# Mutating a minibinder against a bacterial SCP2 domain

The target is a bacterial SCP2 domain-containing protein, possibly one domain of a longer chain. Its binding site is a largely helical, methionine-rich surface bordered by a strand and loops.

Target sequence: MSLQILTDRITSILGTDSGLDATIKFKTDEGYVFIDSKVVPHTISNLDEDAECTFDVSVKNALKLLEGDLNPMMALMTGKLKIEGDMGVAMTIAKRFGGK

Starting binder: SKKRYVENIFRFLLLMGREYMKDKREYRRYAREGRRLIKNGKYEEALELQMDFAITLPGDIEELKAQ

Here is the predicted structure of the unmutated complex.
């Protein structure tokens, strides 16, 4: 249940009020994780909804990124991660998940 | 497409460079040269520039990763 593991991990990291104030989608090989951080508590689902920023990444690589086992810059340059939409949102996410 | 892929990396690295790079001359050089290469359809050269830039970004990324 890799997608559920990813969903649970994201939920744990963000908490109920992360301050991100964005909509984010992970588009993976196993499905979607959609986050609406504009509401408190944040809503998280596995539905394919439009988001301000979309990360196209495998579940395996997403978990590595969240665990600090994959450098997001290297993931981008090797094609393991693709970012679409608002790059300001993407940078905010990278700062939160890339070591605080 | 290759153009879209290169453009998205360029846009993201511009923001990361603005946030982490203190050498404004080097940052502006990346911005200028990257834009020129993409406009002229030189995507392989743009990717090489982007890789060099991503590797040489200040150690702040490595420090963040070390957490």
């Amino acid at each position: 249940m890799s997608l559920q593991i990813l969903t649970d991990r994201i939920t744990s990291i963000l908490g109920t009020d992360s301050g991100l104030d964005a909509t984010i989608k992970f588009k993976t090989d196993e499905g979607y994780v959609f986050i609406d951080s504009k509401v408190v508590p944040h809503t998280i689902s596995n539905l394919d909804e439009d988001a301000e920023c979309t990360f196209d990444v495998s579940v395996k690589n997403a978990l590595k990124l969240l665990e600090g086992d994959l450098n997001p810059m290297m993931a981008l340059m090797t094609g393991k991660l693709k970012i679409e939409g608002d790059m300001g949102v993407a940078m905010t996410i990278a700062k939160r998940f890339g070591g605080k | 497409s290759k153009k879209r892929y290169v453009e998205n990396i360029f846009r993201f690295l511009l923001l990361m460079g603005r946030e982490y790079m203190k050498d404004k001359r080097e940052y502006r050089r990346y911005a200028r040269e990257g834009r020129r290469l993409i406009k002229n359809g030189k995507y392989e050269e743009a990717l090489e520039l982007q890789m060099d830039f991503a590797i040489t970004l200040p150690g702040d990324i490595e420090e963040l990763k070390a957490q």

The 67-residue binder meets the site with helices 1 and 3. Every mutation is in the binder, and every residue numbered above 67 is the target's. Structures and outcomes alike are predictions, untested by experiment. Each step mutates the baseline, the best design so far, and mutations carry forward only if they improve on it.

1. What do Y5R and Q50L do, when Y5 hydrogen-bonds to the target backbone at L76 and G79 and touches K82, and Q50 rests on M77? The variant is predicted to bind more weakly. No reliable pose emerges, so neither mutation can be singled out.

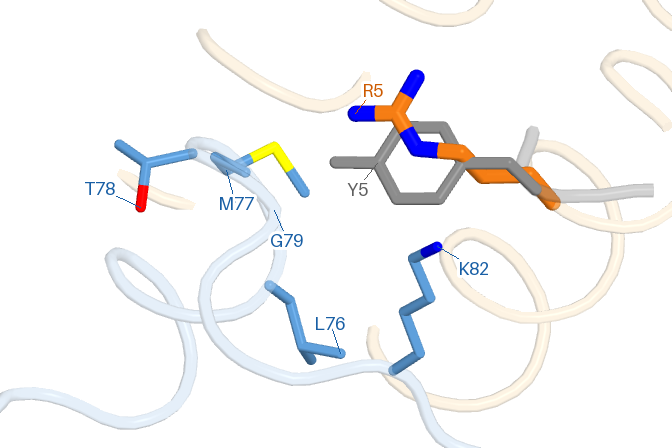
Y5R near L76, G79 and K82, with the old side chain gray, the new one orange and target residues blue. Here and below, any dashes link polar atoms that lie close in one sampled model; the text follows the consensus of the predictions, so the two can differ.

2. What about Y5T, I9M and F12L, where Y5 bonds to the target backbone, I9 touches M77, and F12 nestles among M73, L76, I83, M87, A90 and M91? The modelled interface deteriorates sharply, leaving the binder's placement uncertain. Shrinking both aromatic residues plausibly removes important packing.

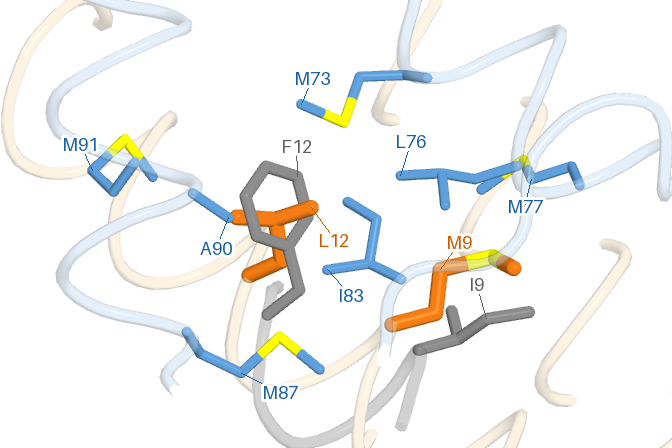
F12L and I9M amid target M73, M77, I83 and M87.

3. How do N8S and M16Y fare, given that N8 hydrogen-bonds to the target's I83 backbone and touches M87, while M16 meets M91? They are expected to hurt, and yield no dependable pose. Serine may be too short to reach the strand, or tyrosine too rigid to replace methionine.

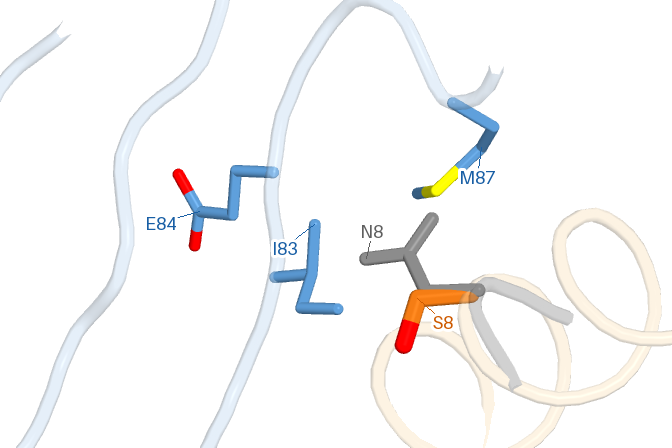
N8S beside target I83, E84 and M87.

4. What if Y5R, replacing the tyrosine bonded to target L76 and G79, comes with Y30F, off the interface in helix 2? This design is predicted to bind more tightly and becomes the baseline. R5 hydrogen-bonds to the M77 backbone. Elsewhere, A54 gains contact with M77 and I61 with G98, while the G59 backbone bonds to N71. Helix 3 may sit better, though either mutation could be responsible.

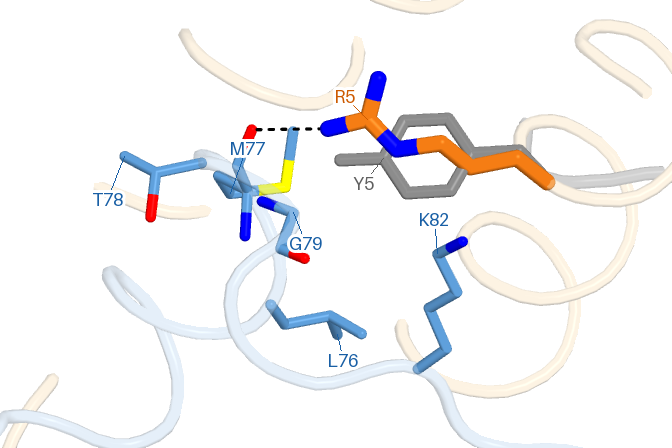
Y5R alongside target L76, M77 and G79.

5. What follows from R4E and G59E, when R4 grazes target E84 and the G59 backbone bonds to N71? Predicted binding is much weaker, with no clear docking arrangement. E4 may repel E84, and position 59 may need glycine's flexibility.

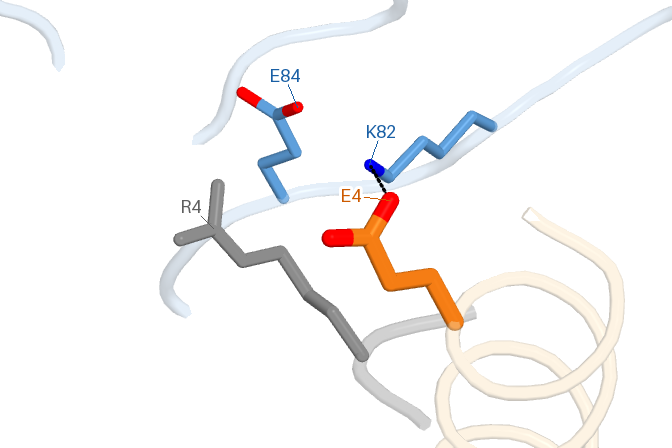
R4E near target K82 and E84.

6. How do R5Q and D60N compare, given R5's bond to the target's M77 backbone and D60's faint contact with N71? The modelled interface deteriorates. Q5 bonds to the L76 backbone instead, and N60 has no stable partner. The binder shifts, separating F12 from I83 and M87, and A54 from M77. That lost packing probably explains the decline.

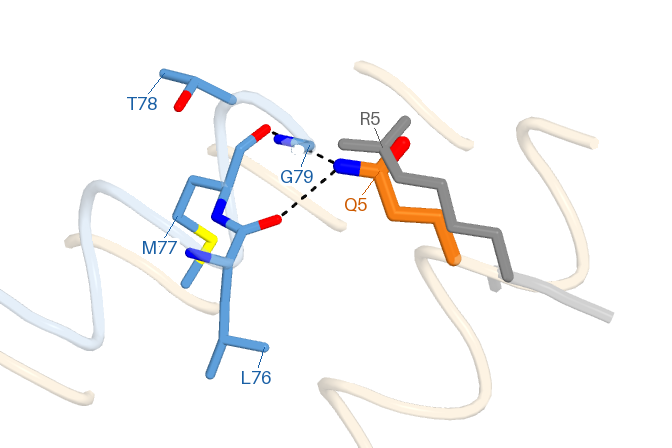
R5Q beside target L76 and M77.

7. What happens with R5V and E19M, where R5 bonds to target M77, and E19 touches M91 and forms a salt bridge with K95? They are expected to hurt badly. The pose is unresolved, but the inability of nonpolar side chains to make either polar link is a likely cause.

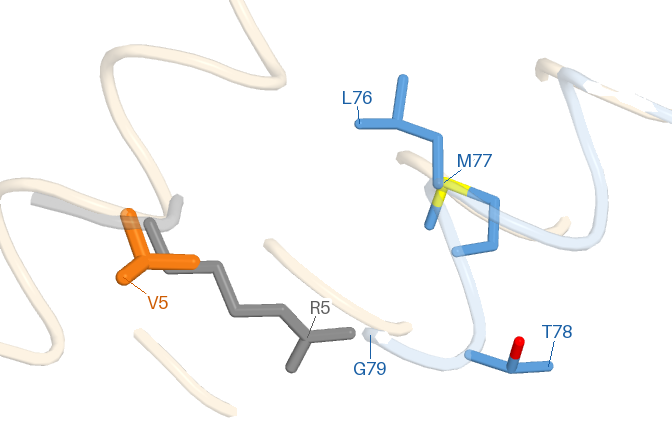
R5V overlaid on the earlier pose, near target L76 and M77.

8. What do N8Y and L47M bring, when N8 bonds to the target's I83 backbone and L47 only brushes M77? The variant is predicted to bind far more weakly and cannot be placed reliably. Tyrosine may be too bulky where asparagine's small amide meets the strand.

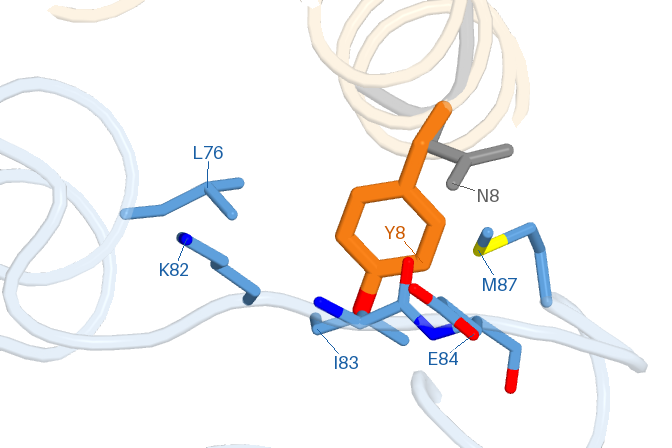
N8Y overlaid on the earlier pose, near target I83 and M87.

9. What about R5E and Q50L, which both replace residues contacting target M77? The modelled interface deteriorates greatly, with no trustworthy pose. Glutamate cannot donate a hydrogen bond to a backbone carbonyl as arginine can, which may add to any cost of Q50L.

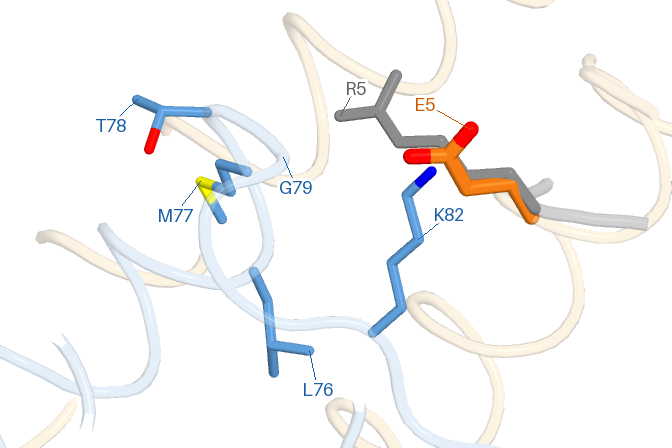
R5E near target M77, G79 and K82.

10. How do E19Q and Q50F fare, with E19 paired to target K95 and Q50 lying against M77? Predicted binding weakens. Q19 still touches M91 and F50 still touches M77, while L13 gains M73 and A54 trades M77 for M73. The salt bridge is gone, suggesting that this packing cannot make up for the charge pair.

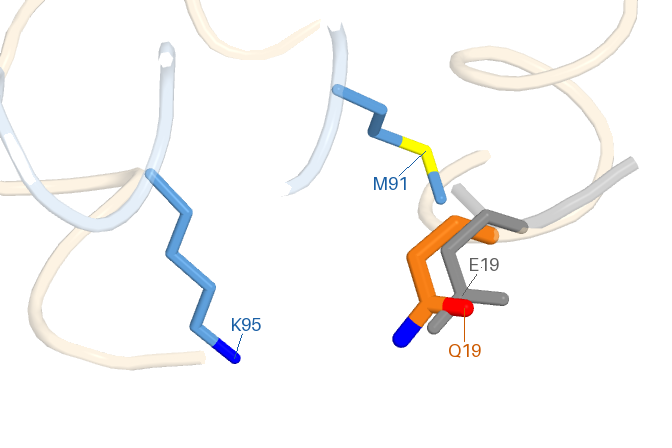
E19Q beside target M91 and K95.

11. What comes of F30Y and D60F, when F30 has no steady target partner and D60 skims N71? The pair is expected to hurt. Y30 stays off the interface and F60 reaches M73, but the hydrogen bonds from R11 to G85 and G59 to N71 vanish, as does A54's contact with M77. Accommodating the new ring may cost more than it returns, though the reversion could also matter.

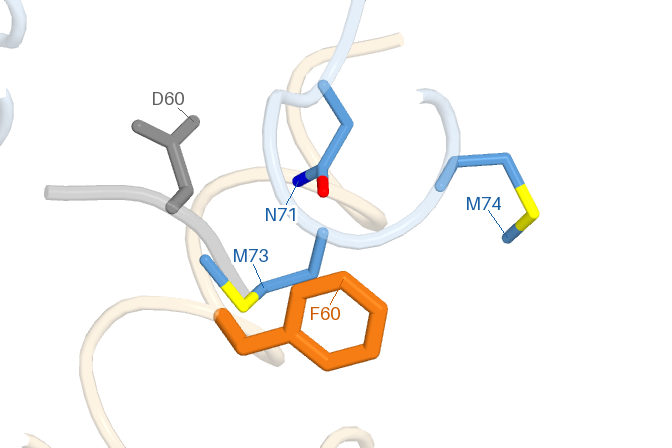
D60F near target N71, M73 and M74.

12. What do L47K and Q50L do beside target M77, which L47 touches lightly and Q50 more fully? Binding is predicted to be much weaker, and no convincing pose appears. Lysine's charge may suit this greasy patch poorly, and Q50L is also suspect, given steps 1 and 9.

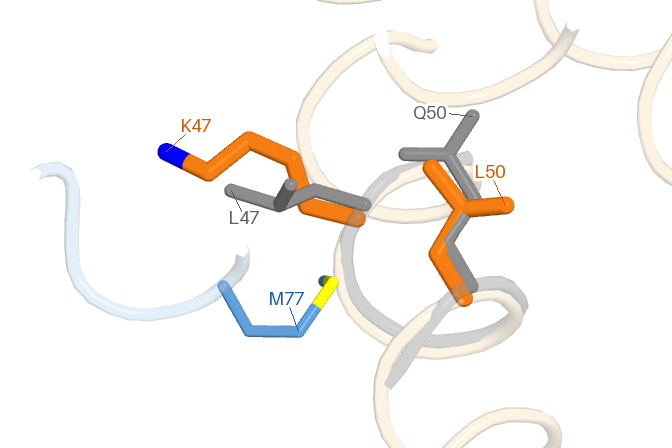
Q50L and L47K overlaid on the earlier pose, beside target M77.

13. What if L13A and L57V shorten two leucines that scarcely reach target M73? The modelled interface deteriorates severely, without a settled pose. Such faint contacts do not explain this; perhaps the leucines support the binder's own fold.

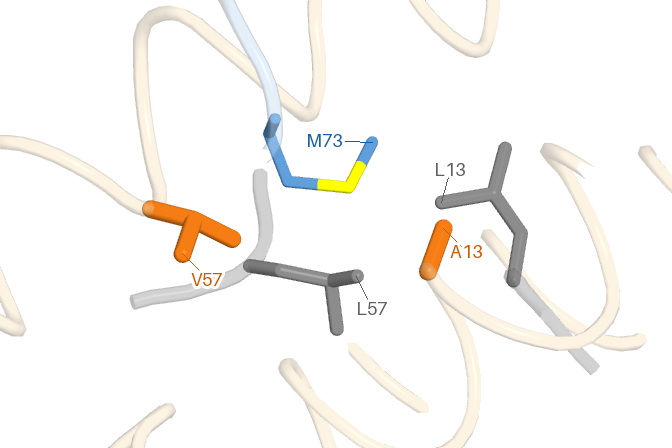
L13A and L57V near target M73.

14. How do Y20W and G59N turn out, when Y20 grazes target M91 and K95 and the G59 backbone bonds to N71? The variant is predicted to bind more weakly. W20 lies against K95, but N59 only brushes N71 and M73, R11 loses its bond to G85, and I61 leaves G98. The losses seem to outweigh the gain.

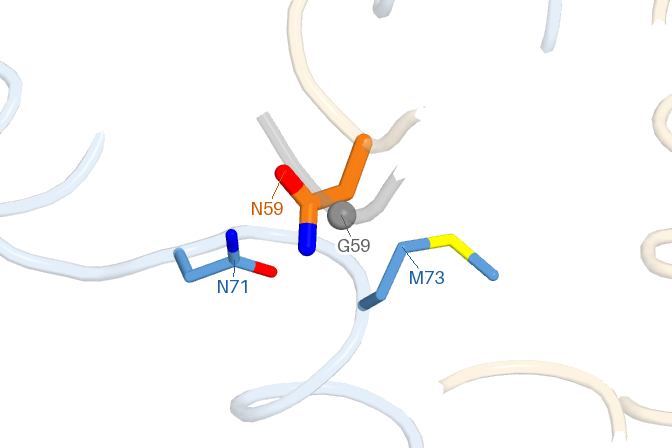
G59N beside target N71 and M73.

15. What about R11Q, F12W and D60M, where R11 bonds to the target's G85 backbone and touches M87, F12 fills the hydrophobic patch, and D60 skims N71? They are expected to hurt greatly, and the binding geometry is uncertain. Tryptophan may overfill the patch, or glutamine may fall short of G85.

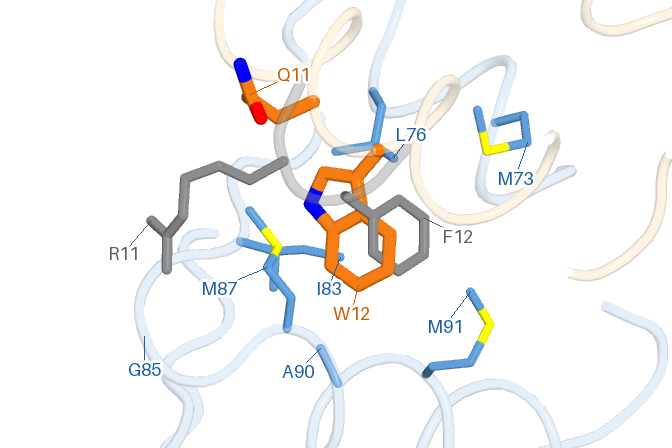
F12W and R11Q among target L76, I83, G85 and M87.

16. What do K2I, I55K and P58I do, replacing residues with no lasting target contact? The design is predicted to bind far more tightly and becomes the baseline. I2 and K55 stay off the interface, while I58 settles against N71, M73 and M74, and L13 and L57 now press on M73. E19 loses contact with M91, A54 with M77, and G59 its bond to N71. Better burial of the methionines probably outweighs these losses, although P58I is never tested alone.

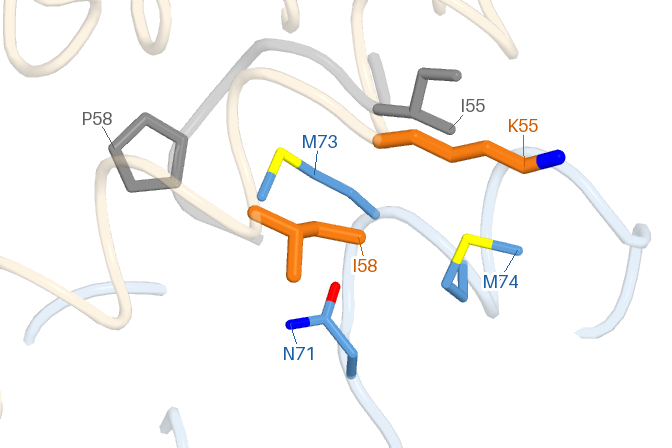
P58I and I55K near target N71, M73 and M74.

The best design comes from step 16 and carries K2I, Y5R, Y30F, I55K and P58I. It is predicted to bind far more tightly than the start, with a confidently modelled interface.

Final binder: SIKRRVENIFRFLLLMGREYMKDKREYRRFAREGRRLIKNGKYEEALELQMDFAKTLIGDIEELKAQ

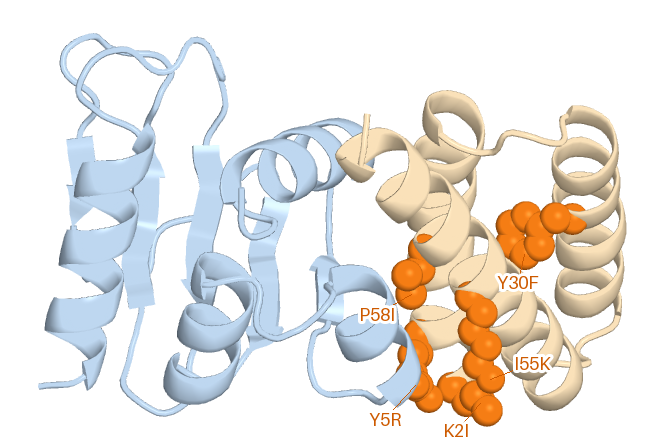
The final complex, with the target pale blue, the binder pale orange and mutated side chains as orange spheres.

The predictions favor a hydrophobic center with polar links around it. On binder helix 1, F12 sits among target L76, I83, M87, A90 and M91, flanked by the nonpolar I9, L13, L15 and M16. On helix 3, Q50 and M51 cover target M77, while the aliphatic L57 and I58 cover M73, with I58 also reaching M74.

At the rim, the models favor hydrogen-bond donors at R5, N8 and R11, facing the target backbone at M77, I83 and G85 respectively. They also favor complementary charges, with R4 opposite target E84 and E19 opposite K95.

Because mutations always come in groups here, individual warnings are tentative. The predictions argue against resizing F12 or N8, trimming L13 and L57, placing acids at positions 4 or 5, neutralizing E19, or making Q50 hydrophobic. Added hydrophobicity alone is not enough: new aromatic rings at 20, 50 and 60 all touch the target, yet each belongs to a variant predicted to bind more weakly.